# Mutating a nanobody against a Fastidiosibacteraceae nuclease domain

The starting design was a 126-residue nanobody modelled against a PD-(D/E)XK nuclease domain-containing protein from Fastidiosibacteraceae, possibly just one domain of it. All structures and binding outcomes here were predictions drawn from modelled interfaces, with nothing measured.

Target sequence: MSRNNDTIPEDVTNHGKIDLTIIMRDKVVIIEFKLAKLGDAKSAIQQIKDKNYAEKYLSSNKPVYLIGMSFDPIERNVIDLVSECLDA

Starting nanobody: QVQLQESGGGLVAAGGSLRLSCAASGNLDSLALTGWYRQAPGKERELVASIFFFGLTSYADSVKGRFTISRDNAKNTVYLAMASLKPEDTAVYYCAAQDFNVTVNSANRAGKYKYWGQGTQVTVSS

Predicted starting complex, target first:
């Protein structure tokens, strides 16, 4: 069986667009990026929560993970990362 | 519990190439971030390259254009292809990984990675 993940950039929800959603066999991952000058990884993950982006996937029977990332576009590097599982 | 095992290190002349492998005991899909760190004698462990589960990569400035990190999910293995090696690349190289359940304040901070291999020596002779 293929290990291909479903990658959904600009994932449209009833609450707005998620930057990136990855649907894997065993989990859903919702990812928000911030440019380092505009915010950090914590603010990115807080945006996922404030916008209630995960609601779209709560009935999937898979754990939903949130990832916030801050990114430096000049260095093309991730500066900071926060990861959190919603189903504790 | 994920165990990481590095291989592919050795002695190589300056300008040469090596490919390091990091075999994971579990499914790579359980790891949000994997990477290679190195530590030269008397120095702090430093990030060389990292790769997210969805393919985004990051490199230290000192290796950009010379090193390439990649994943093979079917083999549960992460690779570091090293080209144009310099004596300054001499170090013990460590594979490191983080799962989805732990906060990482910076992708470049070795102290925040949960899983570590035992290391493989790379020696570049001038």
């Amino acid at each position: 069986m293929s290990r291909n993940n479903d990658t959904i950039p600009e994932d449209v929800t009833n609450h707005g667009k998620i930057d990136l959603t990855i649907i894997m066999r065993d989990k859903v991952v919702i990812i928000e990026f911030k440019l380092a000058k505009l915010g950090d990884a914590k603010s990115a993950i807080q945006q996922i929560k404030d916008k209630n982006y995960a609601e779209k996937y709560l009935s999937s029977n898979k754990p939903v993970y949130l990832i916030g990332m801050s990114f430096d576009p000049i260095e093309r590097n991730v500066i900071d990362l926060v990861s959190e599982c919603l189903d504790a | 519990q994920v165990q990481l095992q590095e291989s592919g290190g050795g002695l190589v002349a300056a300008g040469g190439s090596l490919r390091l492998s990091c075999a994971a005991s579990g499914n790579l899909d359980s790891l949000a971030l994997t990477g290679w760190y190195r530590q030269a004698p008397g120095k702090e462990r430093e990030l060389v390259a990292s790769i997210f589960f969805f393919g985004l990569t990051s490199y230290a400035d000192s290796v950009k254009g010379r090193f390439t990190i990649s994943r093979d999910n079917a083999k549960n293995t992460v690779y570091l292809a090293m080209a144009s090696l310099k004596p300054e690349d001499t170090a013990v190289y460590y594979c490191a990984a983080q799962d989805f359940n732990v906060t990482v304040n910076s992708a470049n901070r070795a102290g925040k990675y949960k899983y570590w291999g035992q290391g493989t020596q790379v020696t570049v002779s001038s």

Numbering runs sequentially along each chain, with no antibody scheme. The binder's CDR2 laid Phe52, Phe53 and Phe54 on a hydrophobic face of the target's strands. In CDR3, Phe100 sat against target Lys27, Val29, Tyr65 and Ile67, while the residues after it followed the target strand from Ile79 to Ser83. Each step mutated the best design so far, the current lead, and was compared with it.

## The CDR3 strand and the CDR2 aromatics

Step 1 paired Thr103Glu with Val104Tyr and was computed to be favorable. Binder position 103 still rested on target Val82. Tyr104 kept the backbone hydrogen bond to target Leu81, but its side chain lay on target Val78 instead of Leu81. Binder Phe54 and Leu56 also picked up hydrophobic contacts, so broader packing may have helped, though neither mutation could be credited alone. Both entered the current lead.

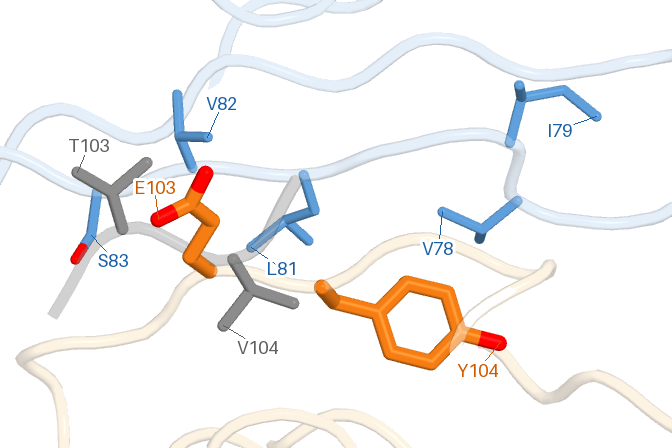
Val104Tyr and Thr103Glu near target Val78, Leu81 and Val82, with old side chains gray, new ones orange and target residues blue. In every panel, a dashed line is a polar contact in that particular model; only those that persist from model to model count as bonds in the text.

In step 2, Phe53Ala, Thr57Ile and Tyr104Asn were predicted to be severely damaging, leaving no reliable pose. Binder Phe53 had covered target Ile22, Met24, Val29, Ile31 and Ile67, far more than a methyl group could reach. That was a plausible cause, although Tyr104 also lost its ring. Thr57 had only grazed target Arg76.

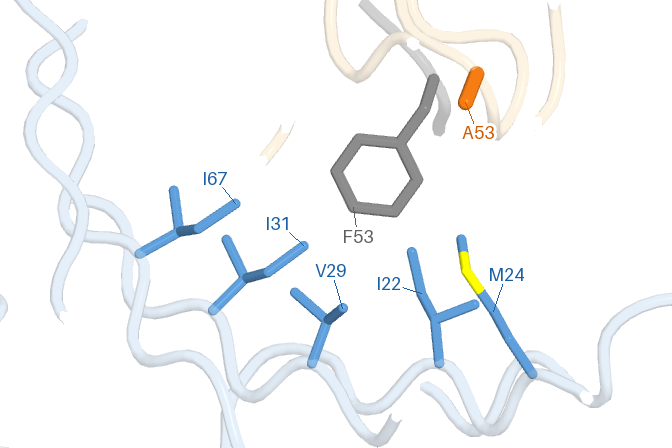
Phe53Ala with target Ile22, Met24, Val29, Ile31 and Ile67.

Step 3, combining Phe52Trp, Phe53Leu and Phe54Met, was predicted to destabilize the complex. Trp52 added target Met69 to its neighbors, but Leu53 retained only target Ile22, and Met54 traded target Ile31, Met69 and Leu81 for Leu20 and Ile22. Hydrogen bonds from binder Asp29 and Ser58 also disappeared. Hydrophobicity alone apparently could not replace the shape of the two rings.

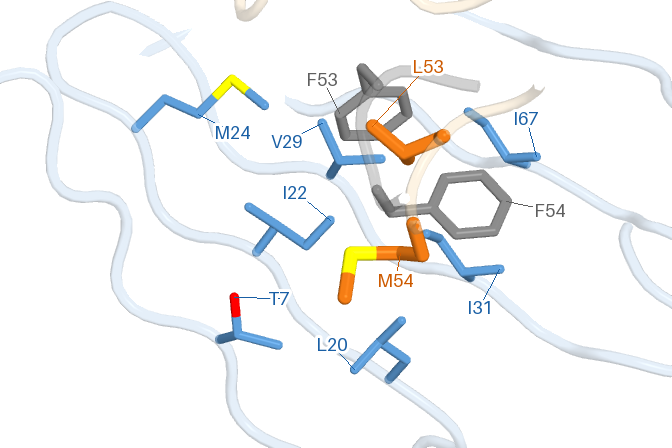
Phe53Leu and Phe54Met with target Leu20, Ile22, Met24, Val29 and Ile31.

Asp29Val, Phe54Tyr and Glu103Leu made up step 4, which was computed to be highly unfavorable. The model found no dependable placement. Previously, binder Asp29 had made a backbone hydrogen bond to target Lys27, Glu103 had touched target Val82, and Phe54 had nestled among target Ile31, Met69 and Leu81. Burying a tyrosine hydroxyl there could be costly, but the three effects could not be separated.

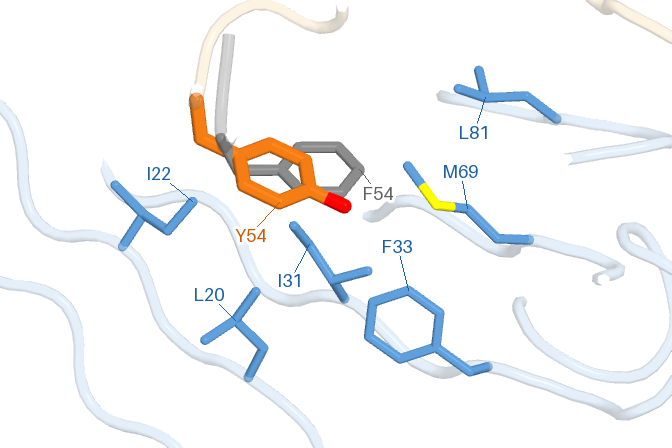
Phe54Tyr with target Leu20, Ile22, Ile31, Phe33, Met69 and Leu81.

## CDR3 around position 100

Step 5 introduced Phe100Val and Val102Trp, a pair predicted to be damaging. Binder Phe100 had spanned target Met24, Lys27, Val29 and Tyr65 and made a backbone hydrogen bond to target Ser83, whereas valine merely brushed Tyr65. Trp102 lay against target Leu81 and Ser83, but the pose moved and binder Phe53 slipped off target Ile22 and Met24. New salt bridges to target Lys27 and Lys42 evidently did not compensate.

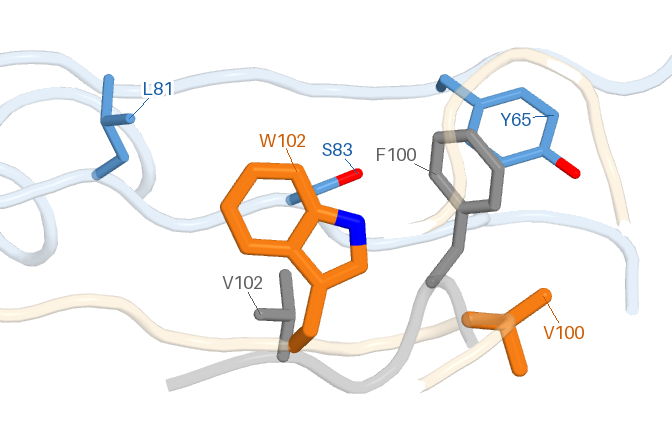
Phe100Val and Val102Trp near target Tyr65, Leu81 and Ser83, with the old binder laid onto the new pose.

For step 6, Phe100Gln and Tyr104Met were predicted to destabilize the complex greatly, and no credible pose emerged. Glutamine offered a polar amide to a largely nonpolar site, while methionine replaced the ring that had covered target Val78. Either change could have contributed.

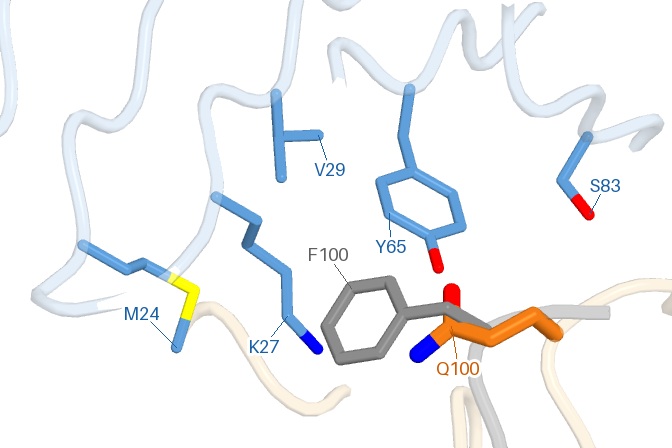
Phe100Gln with target Met24, Lys27, Val29, Tyr65 and Ser83.

The more conservative Phe100Leu and Tyr104Phe of step 7 were computed to be unfavorable. Phe104 reproduced the tyrosine's contacts. Leu100 held on to target Lys27, Tyr65 and the Ser83 hydrogen bond, but fell short of Met24 and Val29. This suggested that position 100 needed the reach of a ring.

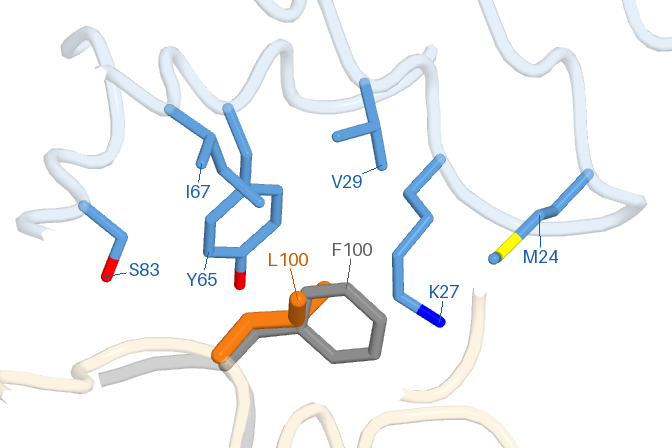
Phe100Leu with target Met24, Lys27, Val29, Tyr65, Ile67 and Ser83.

Step 8 brought Gln98Met and Ala107Ile, which were predicted to stabilize the complex. Neither original residue had touched the target consistently. Met98 now met target Leu81, and Ile107 covered target Val78 and Ile79, with a backbone hydrogen bond to Ile79. Binder Tyr104 also reached target Ala41 and Lys42. The added nonpolar coverage probably outweighed a few contacts lost elsewhere, and both mutations were carried forward.

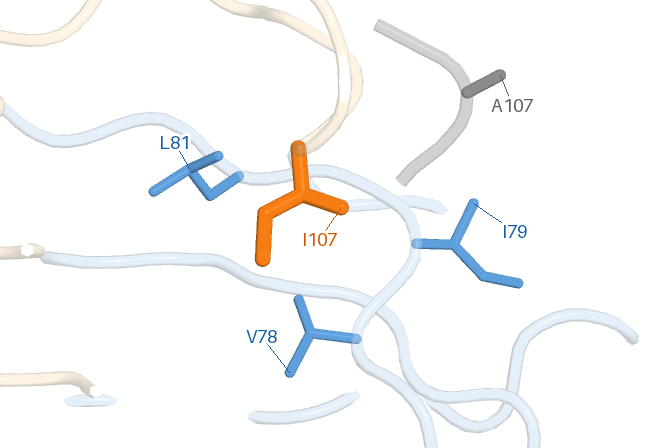
Ala107Ile with target Val78, Ile79 and Leu81, with the old binder laid onto the new pose.

## The hydrophobic face and its CDR1 rim

In step 9, Phe54Met with Tyr59Phe was computed to be strongly unfavorable. Binder Phe54 had filled a site formed by target Leu20, Ile22, Ile31, Phe33 and Met69, of which methionine retained just Ile22 and Met69. Binder Val102 and Tyr104 lost packing too. Position 59 skimmed target Asn77 with either ring, making the loss of Phe54 the likelier cause.

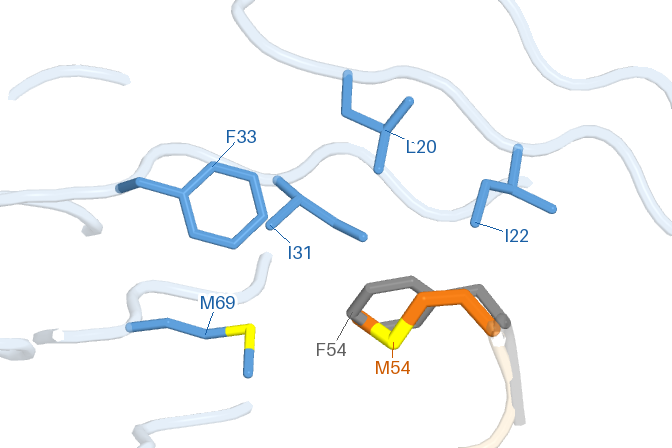
Phe54Met with target Leu20, Ile22, Ile31, Phe33 and Met69.

Ser30His, alone in step 10, was predicted to be tolerated, with essentially no change. The serine had grazed target Lys27 and the histidine grazed target Asp26, as might be expected of a peripheral position. The current lead kept its serine.

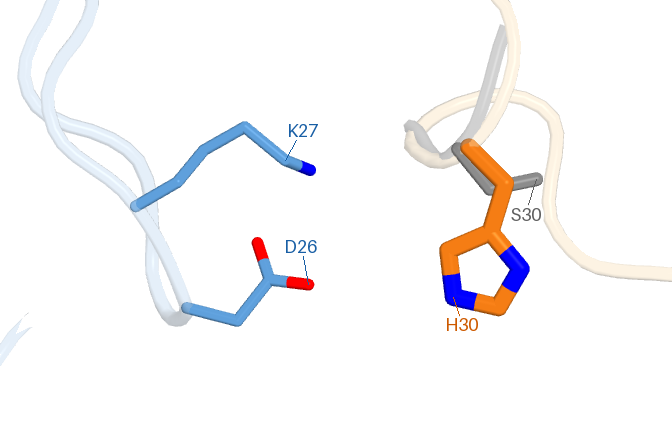
Ser30His beside target Asp26 and Lys27.

Step 11 combined Phe52Leu, Phe100Ile and Val102Leu and was predicted to be very damaging. Leu52 kept target Met69 but lost Val78 and Leu81. Ile100 kept target Tyr65 but lost Lys27, Val29 and Ile67. Leu102 stopped packing against target Leu81 and Ser83. Backbone hydrogen bonds to Ser83 survived, suggesting that they could not make up for poorly fitting side chains.

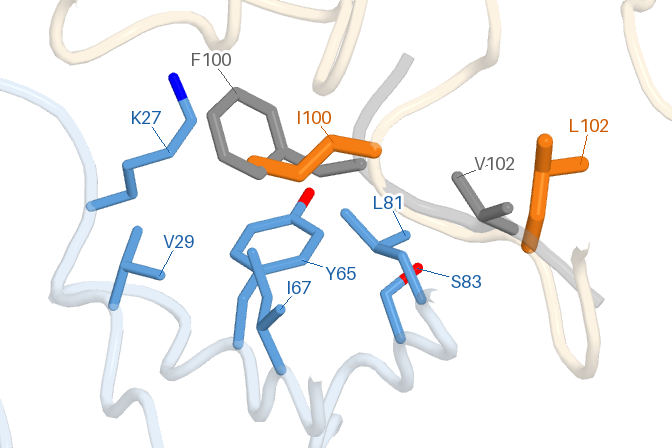
Phe100Ile and Val102Leu with target Lys27, Val29, Tyr65, Ile67, Leu81 and Ser83.

With Asp29Gly and Phe53Thr, step 12 was predicted to destabilize the complex substantially. Gly29 gave up packing on target Met24 and the backbone hydrogen bond to target Lys27. Thr53 made only glancing contacts where the ring had covered target Ile22, Met24 and Val29. Binder residues 100 and 102 also lost backbone bonds to target Ser83, and new hydrogen bonds farther along CDR3 apparently could not offset all this.

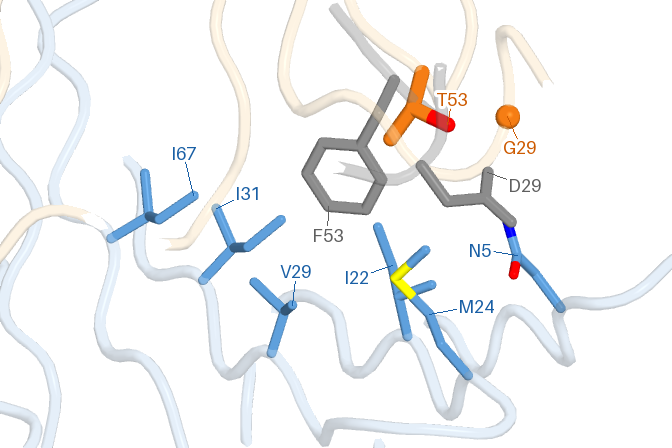
Phe53Thr and Asp29Gly with target Asn5, Ile22, Met24 and Val29.

## Along the target strand from Asn77 to Cys85

Step 13 tested Asn105Gly by itself, and it was predicted to be advantageous. Both residues made the same backbone hydrogen bond to target Leu81. The gains came nearby: binder Val102 added a hydrogen bond to target Ser83, and Ile107 reached target Leu81. Glycine's small size and backbone freedom may have let the loop settle more closely. It joined the current lead.

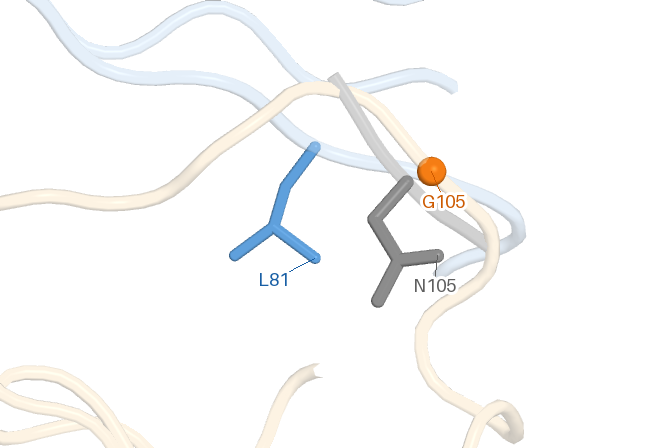
Asn105Gly beside target Leu81.

Ser58Ala and Ser106Asp, in step 14, were computed to be unfavorable. Binder Ser58 had touched target Asn77 and hydrogen-bonded to the backbone of target Val78. Alanine, lacking the hydroxyl, did neither, and binder Lys64 lost its hydrogen bond to the backbone of target Glu75. Asp106 stayed marginal, though its charge near target Asp80 may have added repulsion.

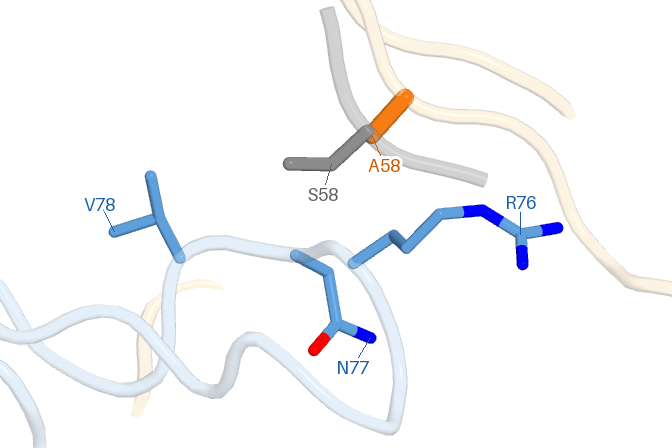
Ser58Ala with target Arg76, Asn77 and Val78.

Step 15 made Asn27Asp, Val102Tyr and Ile107Pro, together predicted to be heavily damaging. Binder Asp27 gained a salt bridge to target Arg3. However, Tyr102 lost the backbone bonds to target Ser83, and Pro107, which has no amide hydrogen to donate, lost the one to target Ile79. Both still packed against the strand, so disrupted backbone pairing was a likely explanation.

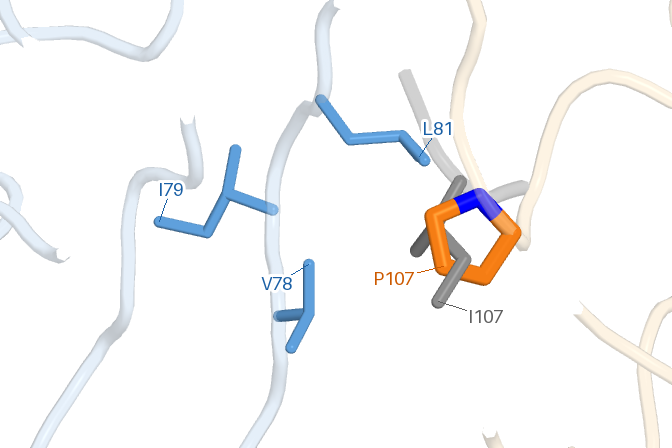
Ile107Pro with target Val78, Ile79 and Leu81.

In step 16, Ser58Asn, Asn101Leu and Ala110Glu were computed to be favorable. Asn58 preserved the hydrogen bond to the backbone of target Val78, while position 110 had no stable contact before or after. Leu101 settled against target Tyr65 and Cys85, where asparagine had only skimmed Tyr65 and Ser83. That packing was the most visible gain, though it was not tested separately. All three mutations were kept.

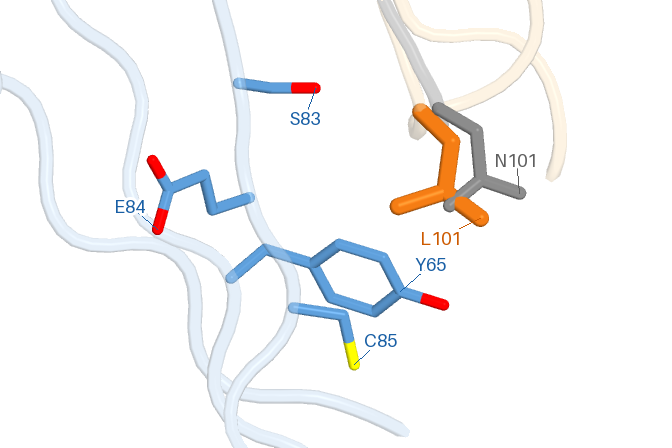
Asn101Leu with target Tyr65, Ser83, Glu84 and Cys85.

## The whole interface

Step 16 gave the best design overall, with a confidently modelled interface and far better predicted binding than the start. It carried Ser58Asn, Gln98Met, Asn101Leu, Thr103Glu, Val104Tyr, Asn105Gly, Ala107Ile and Ala110Glu.

Final nanobody: QVQLQESGGGLVAAGGSLRLSCAASGNLDSLALTGWYRQAPGKERELVASIFFFGLTNYADSVKGRFTISRDNAKNTVYLAMASLKPEDTAVYYCAAMDFLVEYGSINREGKYKYWGQGTQVTVSS

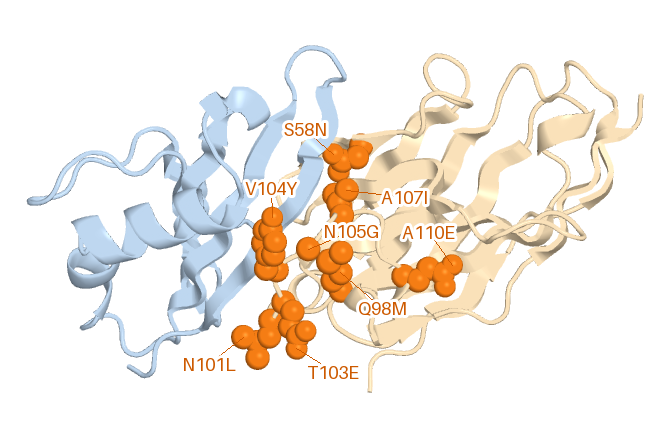
The final complex, with the target pale blue, the binder pale orange and side chains that differ from the start as orange spheres.

The predictions favored phenylalanine at binder positions 52, 53, 54 and 100, covering the target's hydrophobic face from Leu20 and Ile22 across to Tyr65, Met69 and Leu81. Every design that replaced one fared worse, although always with other mutations present.

They also favored CDR3 backbone pairing with target Ile79, Leu81 and Ser83, supported by valine at 102 and glycine at 105. Around it, the preferred designs had nonpolar side chains at binder positions 98, 101 and 107, tyrosine at 104, and a small polar residue at 58 that could bond to the backbone of target Val78.

The modelled results argued against smaller or more polar replacements for the phenylalanines, against proline where the backbone paired, and against trading packing or backbone bonds for peripheral salt bridges.